Biochemist: A tryptophan stands out in this site on phospholipase A2, our target.

The target sequence is: MKLLVLAVLLTVAAADRGISPRAVWQFRKMIKCVIPGSDPFLEYNNYGCYCGLGGSGTPVDELDTCCQTHDNCYDQAKKLDSCKFLLDNPYTNTYSYSCSGSAITCSSKNKECEAFICNCDRNAAICFSKAPYNKAHKNLDTKKYCQS

The starting minibinder is: SELERLLAAREAVLRELEAMTRAALRGQPAKLRAVMEALRGMPPDEQFVTMLEVLVAEGGMPGQEVMEFLTRFARIEDGIERAEAEEAARRAQ

The two are predicted to dock like this:
């Protein structure tokens, strides 16, 4: 699972078993490739409406939009037949990628679901690296600012 | 040293998770044996993630607790990486 998908899945998975620690850990490592020196769990957990525990309303900035897009990408993955076994089996939610000079390459050896999820994560990490970080949106009051 | 302290902290987290995994699979001895066998030979972060996966699936670990473990382990791993880089830099001088 990913930081954004982690946030959505943490909200849902507290009831349902949606958390994939493996996917979250892998996404963290990918973010650190593109943004060396970042602390992804500190910086991107509970940011805006979509980064962390949220999943509603209008994104509050560009970074929050990155998070919404990543959430939507994972929602698409859940609809792929090839992803059902991987998402239901916590031991198989991994993909192969390489990091060279902050550039991420998803391996051509990834199977369909792995490749799809790898691209979701890659696009989010790149999106994060380009988006301004606004401290005022960290731990945003989502009940007040994230209503749809 | 700081590196030795951090390596010990990493081992302590892994042992804590192993105890929890054994408790969660107490009624499933064949699965427990399979999990413990699979953990052998894995690097520390793979062992960590694998045990968390088991605890979610079998132990019902809440998502907030999963994130607390992920954050703890990430800080230890970042600290180890930093300490190793500092030692390498000192040797290069």
């Amino acid at each position: 699972m990913k930081l954004l998908v982690l946030a959505v899945l943490l909200t849902v998975a507290a009831a349902d078993r949606g958390i994939s620690p493996r996917a979250v850990w892998q996404f963290r490592k990918m973010i650190k490739c593109v943004i060396p020196g970042s602390d992804p769990f500190l910086e991107y957990n509970n940011y805006g409406c979509y980064c962390g525990l949220g999943g509603s309303g209008t994104p509050v900035d560009e970074l929050d939009t990155c998070c919404q897009t990543h959430d939507n990408c994972y929602d698409q993955a859940k609809k792929l037949d090839s992803c059902k076994f991987l998402l239901d089996n916590p031991y198989t939610n991994t993909y192969s990628y390489s990091c060279s000079g902050s550039a991420i390459t998803c391996s051509s050896k990834n199977k369909e679901c792995e490749a799809f999820i790898c691209n979701c994560d890659r696009n989010a990490a790149i999106c994060f690296s380009k988006a301004p970080y606004n401290k005022a949106h960290k731990n945003l009051d989502t009940k007040k600012y994230c209503q749809s | 040293s700081e590196l030795e302290r951090l390596l010990a902290a990493r081992e302590a987290v892994l042992r804590e998770l192993e105890a929890m995994t054994r408790a969660a699979l107490r009624g499933q001895p064949a699965k427990l044996r399979a999990v413990m066998e699979a953990l052998r030979g894995m690097p520390p972060d793979e062992q960590f993630v694998t045990m968390l996966e088991v605890l979610v699936a079998e132990g019902g670990m809440p998502g907030q607790e999963v994130m607390e473990f992920l954050t703890r382990f990430a800080r230890i791993e970042d600290g180890i990486e930093r300490a190793e880089a500092e030692e390498a830099a000192r040797r290069a001088q």

Structural biologist: That is target Trp25, which binder helices 3 and 4 both touch. Every structure and outcome here is computed rather than measured. Each round alters the incumbent, the best binder so far, and is judged against it.

Biochemist: Is leucine 52 to methionine with glycine 63 to alanine better, worse or a tie?

Structural biologist: A predicted tie, so neither stays. Position 52 still meets target Pro21, and the added methyl at 63 settles against target Ile19 without evident benefit.

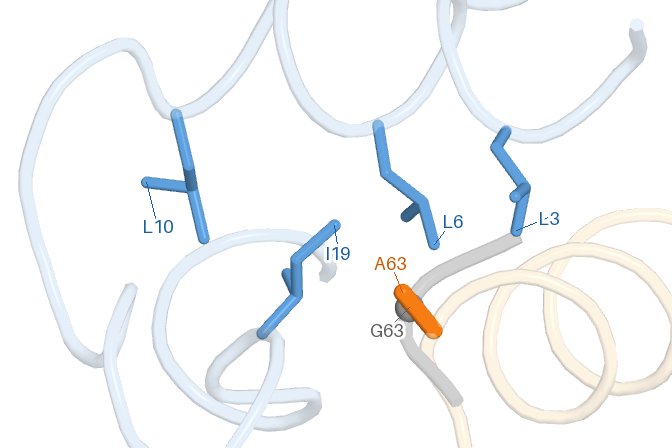
Glycine 63 to alanine near target Ile19, with the old side chain gray, the new orange and target residues blue. Only one of the repeated predictions is pictured each time, with dashes for its possible hydrogen bonds; the text counts only contacts that most of the models share.

Biochemist: How would you categorise leucine 52 to methionine, glutamate 53 to serine, alanine 57 to valine and leucine 70 to methionine?

Structural biologist: Affinity-enhancing, as modelled, and all four enter the incumbent. Serine gives up hydrogen bonds to target Ser20 and Arg22 to rest against Tyr91. Valine reaches target Val12 and Tyr91, while binder Met70 adds target Pro21 to Val24, Trp25 and Phe41. Broader nonpolar contact may explain it, though no substitution earns individual credit.

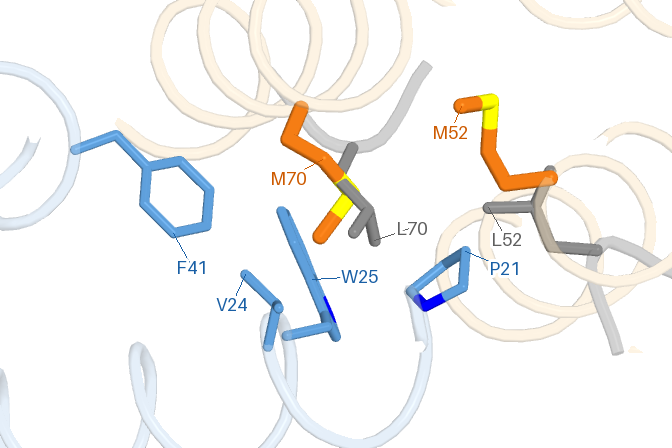
Leucines 70 and 52 to methionine, near target Pro21, Val24, Trp25 and Phe41.

Biochemist: Is arginine 40 to alanine with alanine 74 to asparagine an improvement or a regression?

Structural biologist: A predicted regression. Position 40 loses a faint touch on target Lys2. Asparagine gains hydrogen bonds to target Arg28 and Asp39, which may not repay stripping water from its amide.

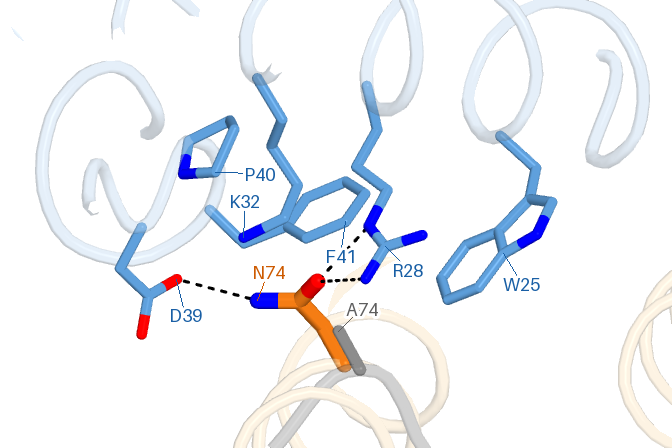
Alanine 74 to asparagine, near target Trp25, Arg28 and Asp39.

Biochemist: Does glutamate 46 to arginine with alanine 74 to aspartate gain affinity?

Structural biologist: No, predicted affinity falls sharply. Reversing the charge at 46 removes the salt bridge to target Arg22. Aspartate pairs with target Arg28 and Lys32, but nearby Asp39 probably repels it.

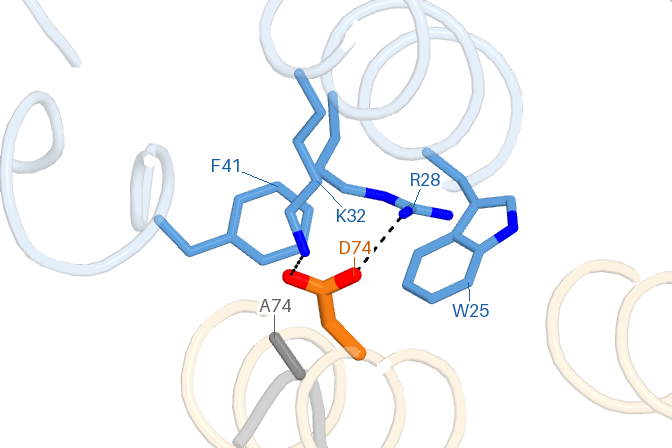
Alanine 74 to aspartate, near target Arg28 and Lys32.

Biochemist: How is binding affected by lysine 31 to valine and phenylalanine 73 to asparagine?

Structural biologist: It isn't, really, in the prediction, so the incumbent stays. Position 31 lets go of target Leu10. Asparagine still lies against target Trp25, suggesting that 73 can manage without a ring.

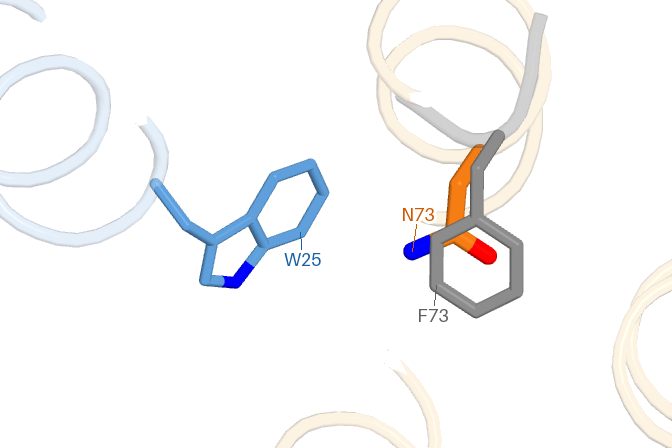
Phenylalanine 73 to asparagine, beside target Trp25.

Biochemist: What comes of glutamate 46 to alanine, threonine 50 to glutamine, valine 56 to threonine and valine 57 to leucine?

Structural biologist: A reduction in expected binding. Positions 50 and 56 keep their partners. The likelier costs are alanine losing the salt bridge to target Arg22, and leucine exchanging target Val12 and Tyr91 for Pro90.

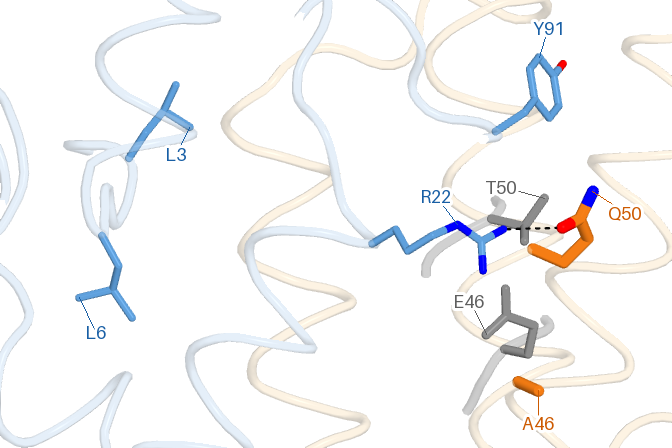
Threonine 50 to glutamine and glutamate 46 to alanine, near target Arg22.

Biochemist: How would you tag arginine 40 to aspartate, glutamate 46 to tryptophan, methionine 67 to isoleucine and phenylalanine 73 to tyrosine?

Structural biologist: Worse, as computed. Tryptophan leans on target Arg22 but cannot replace the charge pairing, and binder Thr50 loses its hydrogen bond there. Position 67 leaves target Ile19 and Phe41 for polar Asn45, while tyrosine keeps target Trp25.

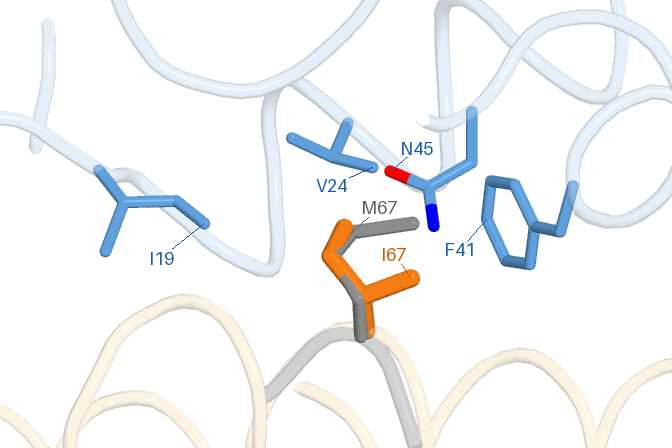
Methionine 67 to isoleucine, near target Ile19, Phe41 and Asn45.

Biochemist: Which category fits valine 56 to isoleucine with valine 57 to alanine?

Structural biologist: Affinity-reducing, by prediction. Isoleucine retains target Pro21, but alanine loses target Val12 and Tyr91, and the binder shifts. Valine's branches seem to suit that gap.

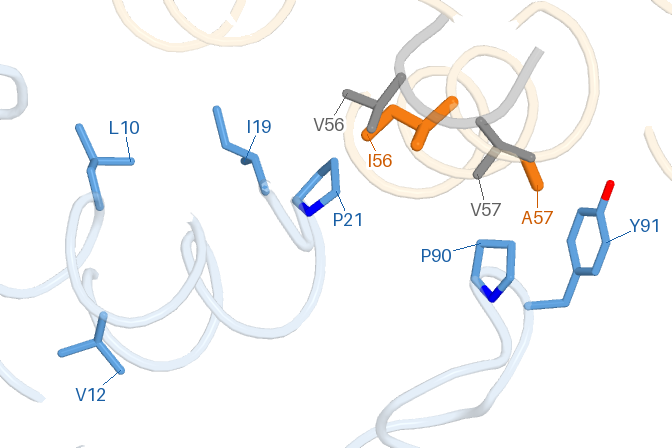
Valine 56 to isoleucine and valine 57 to alanine, near target Val12, Pro21 and Tyr91.

Biochemist: Improvement or regression for valine 35 to arginine, aspartate 45 to asparagine, methionine 52 to aspartate and phenylalanine 73 to leucine?

Structural biologist: A large predicted regression. The binder cannot be placed reliably, so its new contacts are unknown. Putting charges where nonpolar side chains meet target Leu10 and Pro21 is a plausible cause.

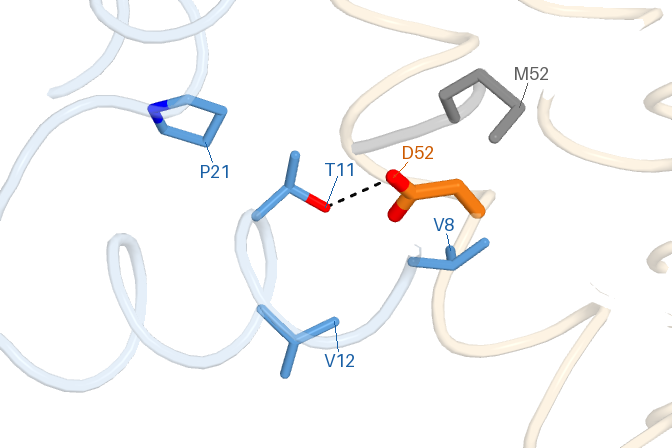
Methionine 52 to aspartate, with target Val12 and Pro21.

Biochemist: Is affinity gained with valine 56 to isoleucine, valine 57 to glutamine, methionine 70 to phenylalanine and aspartate 78 to glutamine?

Structural biologist: No, modelled affinity drops steeply. Neutralising 78 removes salt bridges to target Arg28 and Lys32. The binder moves, the rigid ring at 70 misses target Val24, and 57 merely grazes target Pro90. Any of these could contribute.

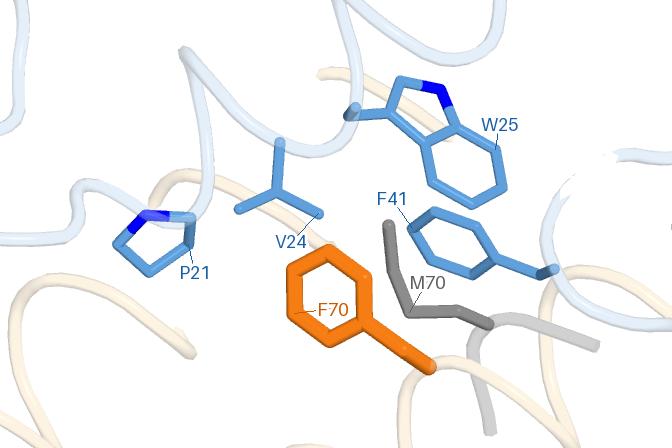
Methionine 70 to phenylalanine, near target Pro21, Val24, Trp25 and Phe41.

Biochemist: How do valine 66 to phenylalanine and alanine 74 to tryptophan affect binding?

Structural biologist: Negatively, the prediction says. Both rings touch more of the target, yet binder Met67 loses target Ile19 and binder Asp78 loses its bridge to target Arg28. The bulk may displace useful neighbours.

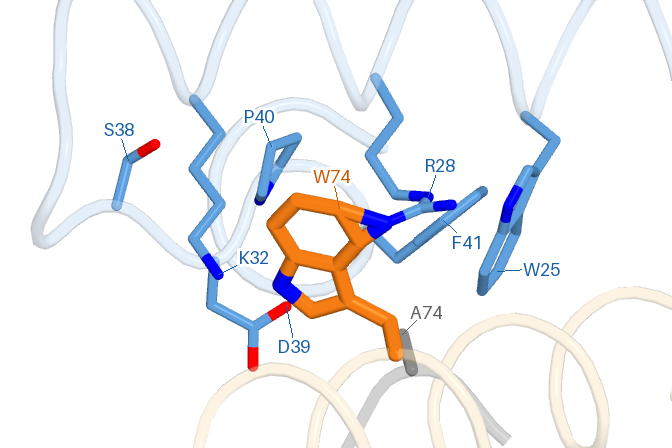
Alanine 74 to tryptophan, near target Trp25, Arg28 and Phe41.

Biochemist: What is the outcome of valine 49 to serine, phenylalanine 73 to tyrosine, alanine 74 to phenylalanine and aspartate 78 to asparagine?

Structural biologist: A large reduction in predicted binding. Serine loses valine's snug fit against target Arg22 and Trp25. Asparagine trades its position's salt bridges for a hydrogen bond to target Asp39. Both rings keep the existing partners, but binder Glu46 parts from target Arg22.

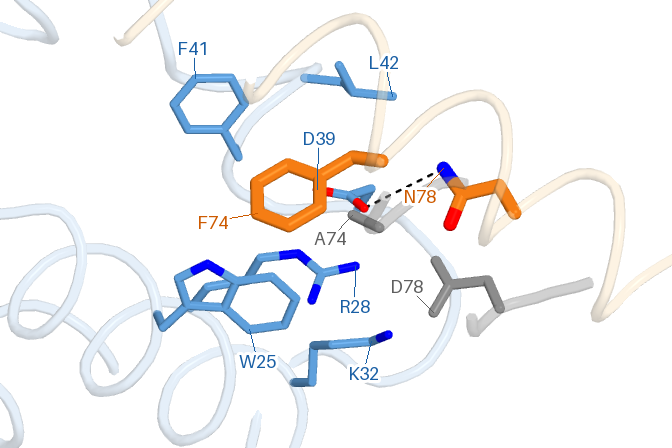
Alanine 74 to phenylalanine and aspartate 78 to asparagine, near target Arg28, Lys32 and Asp39.

Biochemist: Better, worse or tied for valine 49 to glutamate, methionine 52 to tryptophan, serine 53 to isoleucine and arginine 75 to threonine?

Structural biologist: Far worse, as computed, with no trustworthy arrangement to inspect. Added charge and bulk may disrupt helix 3 where the incumbent fits against target Pro21, Arg22 and Trp25.

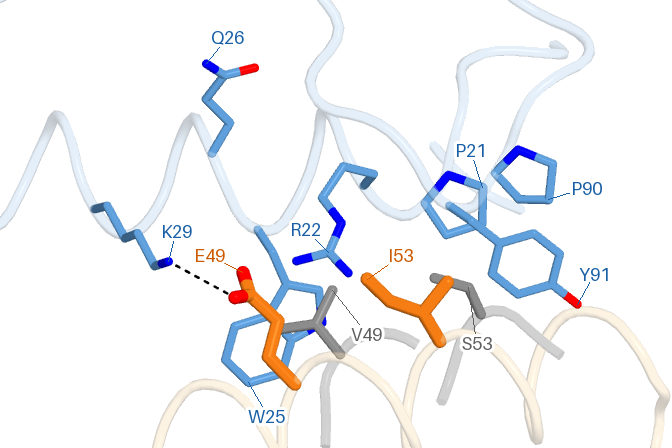
Valine 49 to glutamate and serine 53 to isoleucine, with target Arg22, Trp25 and Tyr91.

Biochemist: How do you classify valine 35 to isoleucine with methionine 52 to lysine?

Structural biologist: As affinity-reducing in the model. Position 35 loses target Leu10. Lysine still reaches target Pro21, but its charge probably suits that nonpolar ring poorly.

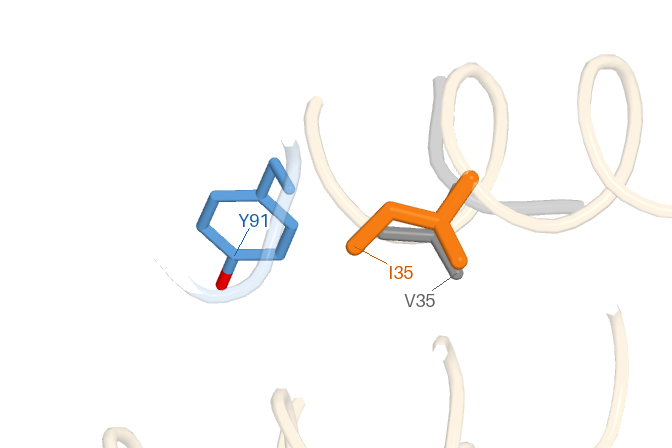
Valine 35 to isoleucine, with target Tyr91 and the old binder overlaid on the new pose.

Biochemist: Does the design improve or regress with serine 53 to threonine and arginine 75 to glutamine?

Structural biologist: Neither; it is predicted to perform on par, and the incumbent stands. Threonine keeps target Tyr91 and adds Pro90. Position 75 only brushes target Asp39 and Leu42 either way.

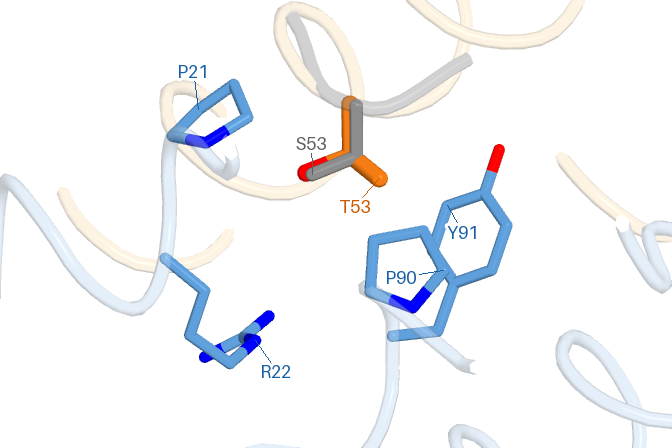
Serine 53 to threonine, near target Pro90 and Tyr91.

Biochemist: Do lysine 31 to arginine, aspartate 45 to serine, valine 57 to isoleucine and methionine 67 to aspartate raise affinity?

Structural biologist: No, expected affinity is much lower. Position 67 abandons target Ile19 and Phe41 to hydrogen-bond with Asn45. The binder shifts, 45 loosens from target Trp25, and 57 replaces 31 against target Leu10. Lost nonpolar contact probably contributes.

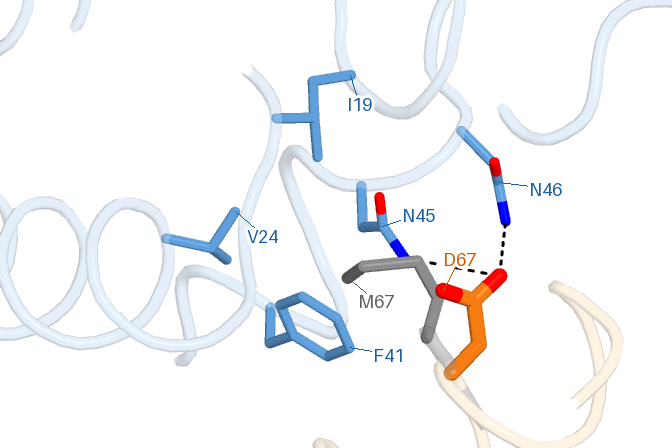
Methionine 67 to aspartate, near target Ile19, Phe41 and Asn45.

Biochemist: How does binding respond to phenylalanine 48 to tyrosine, valine 54 to alanine, methionine 67 to tyrosine and glutamate 77 to isoleucine?

Structural biologist: Negatively, by prediction. Position 48 loses target Trp25, 77 keeps it, and 54 stays marginal. Again 67 swaps target Ile19 and Phe41 for Asn45, hinting that flexible methionine fits that patch best.

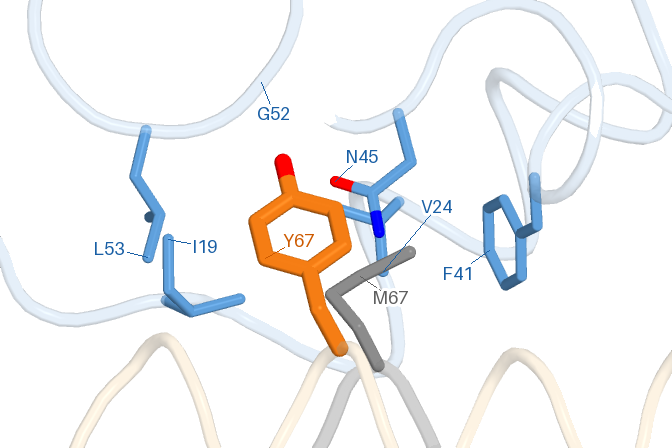
Methionine 67 to tyrosine, near target Ile19, Phe41 and Asn45.

Biochemist: What results from glycine 63 to alanine with glutamate 77 to tryptophan?

Structural biologist: A predicted improvement, and both are kept. Alanine nestles against target Ile19 and Leu53, where glycine only grazes Ile19. Tryptophan offers target Trp25 a broad aromatic surface in place of an acid. Since the alanine also appears in a tied round, tryptophan may matter more, but neither is tested alone.

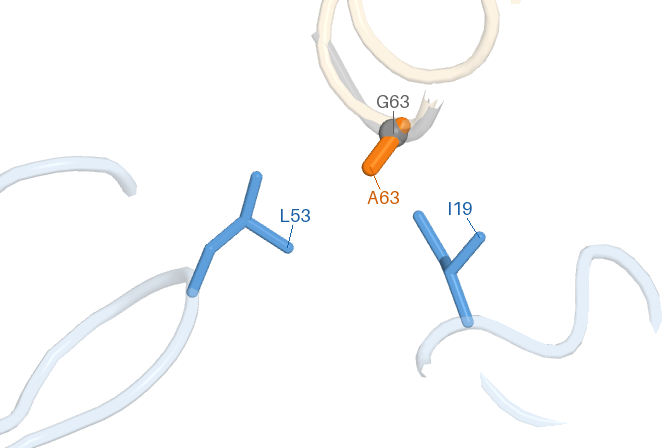
Glycine 63 to alanine, near target Ile19 and Leu53.

Biochemist: Which design is best overall?

Structural biologist: That one, combining Met52, Ser53, Val57, Ala63, Met70 and Trp77. It is predicted to bind far better than the start, with a confidently modelled interface.

Its sequence is: SELERLLAAREAVLRELEAMTRAALRGQPAKLRAVMEALRGMPPDEQFVTMMSVLVVEGGMPAQEVMEFMTRFARIWDGIERAEAEEAARRAQ

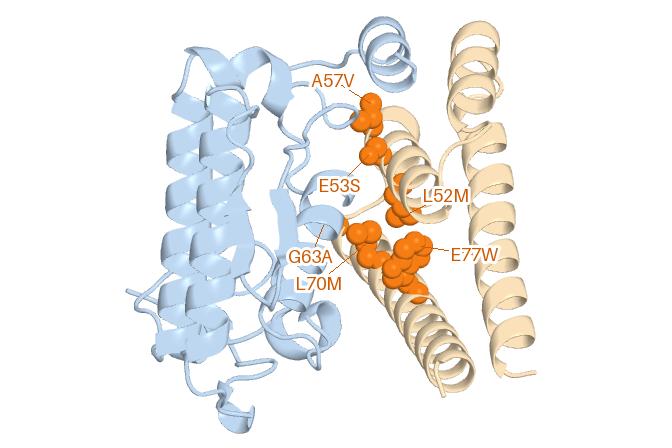
The final complex, with the target pale blue, the binder pale orange and side chains that differ from the start as orange spheres.

Biochemist: So what does this target want from a binder?

Structural biologist: The predictions favor a nonpolar centre flanked by acids. Binder Val49, Met52, Met70 and Trp77 cover the patch around target Pro21 and Trp25. Binder Ala63 and Met67 meet target Ile19, and compact binder Val57 reaches target Val12. At the edges, binder Glu46 pairs with target Arg22, and binder Asp78 with target Arg28 and Lys32.

Because substitutions come in groups, these preferences are inferences. Binder positions 31, 73 and 75 appear to tolerate some change, and 53 accepts serine or threonine. The predictions favor keeping 74 small, retaining both acids, and avoiding charge at 49, 52 and 67.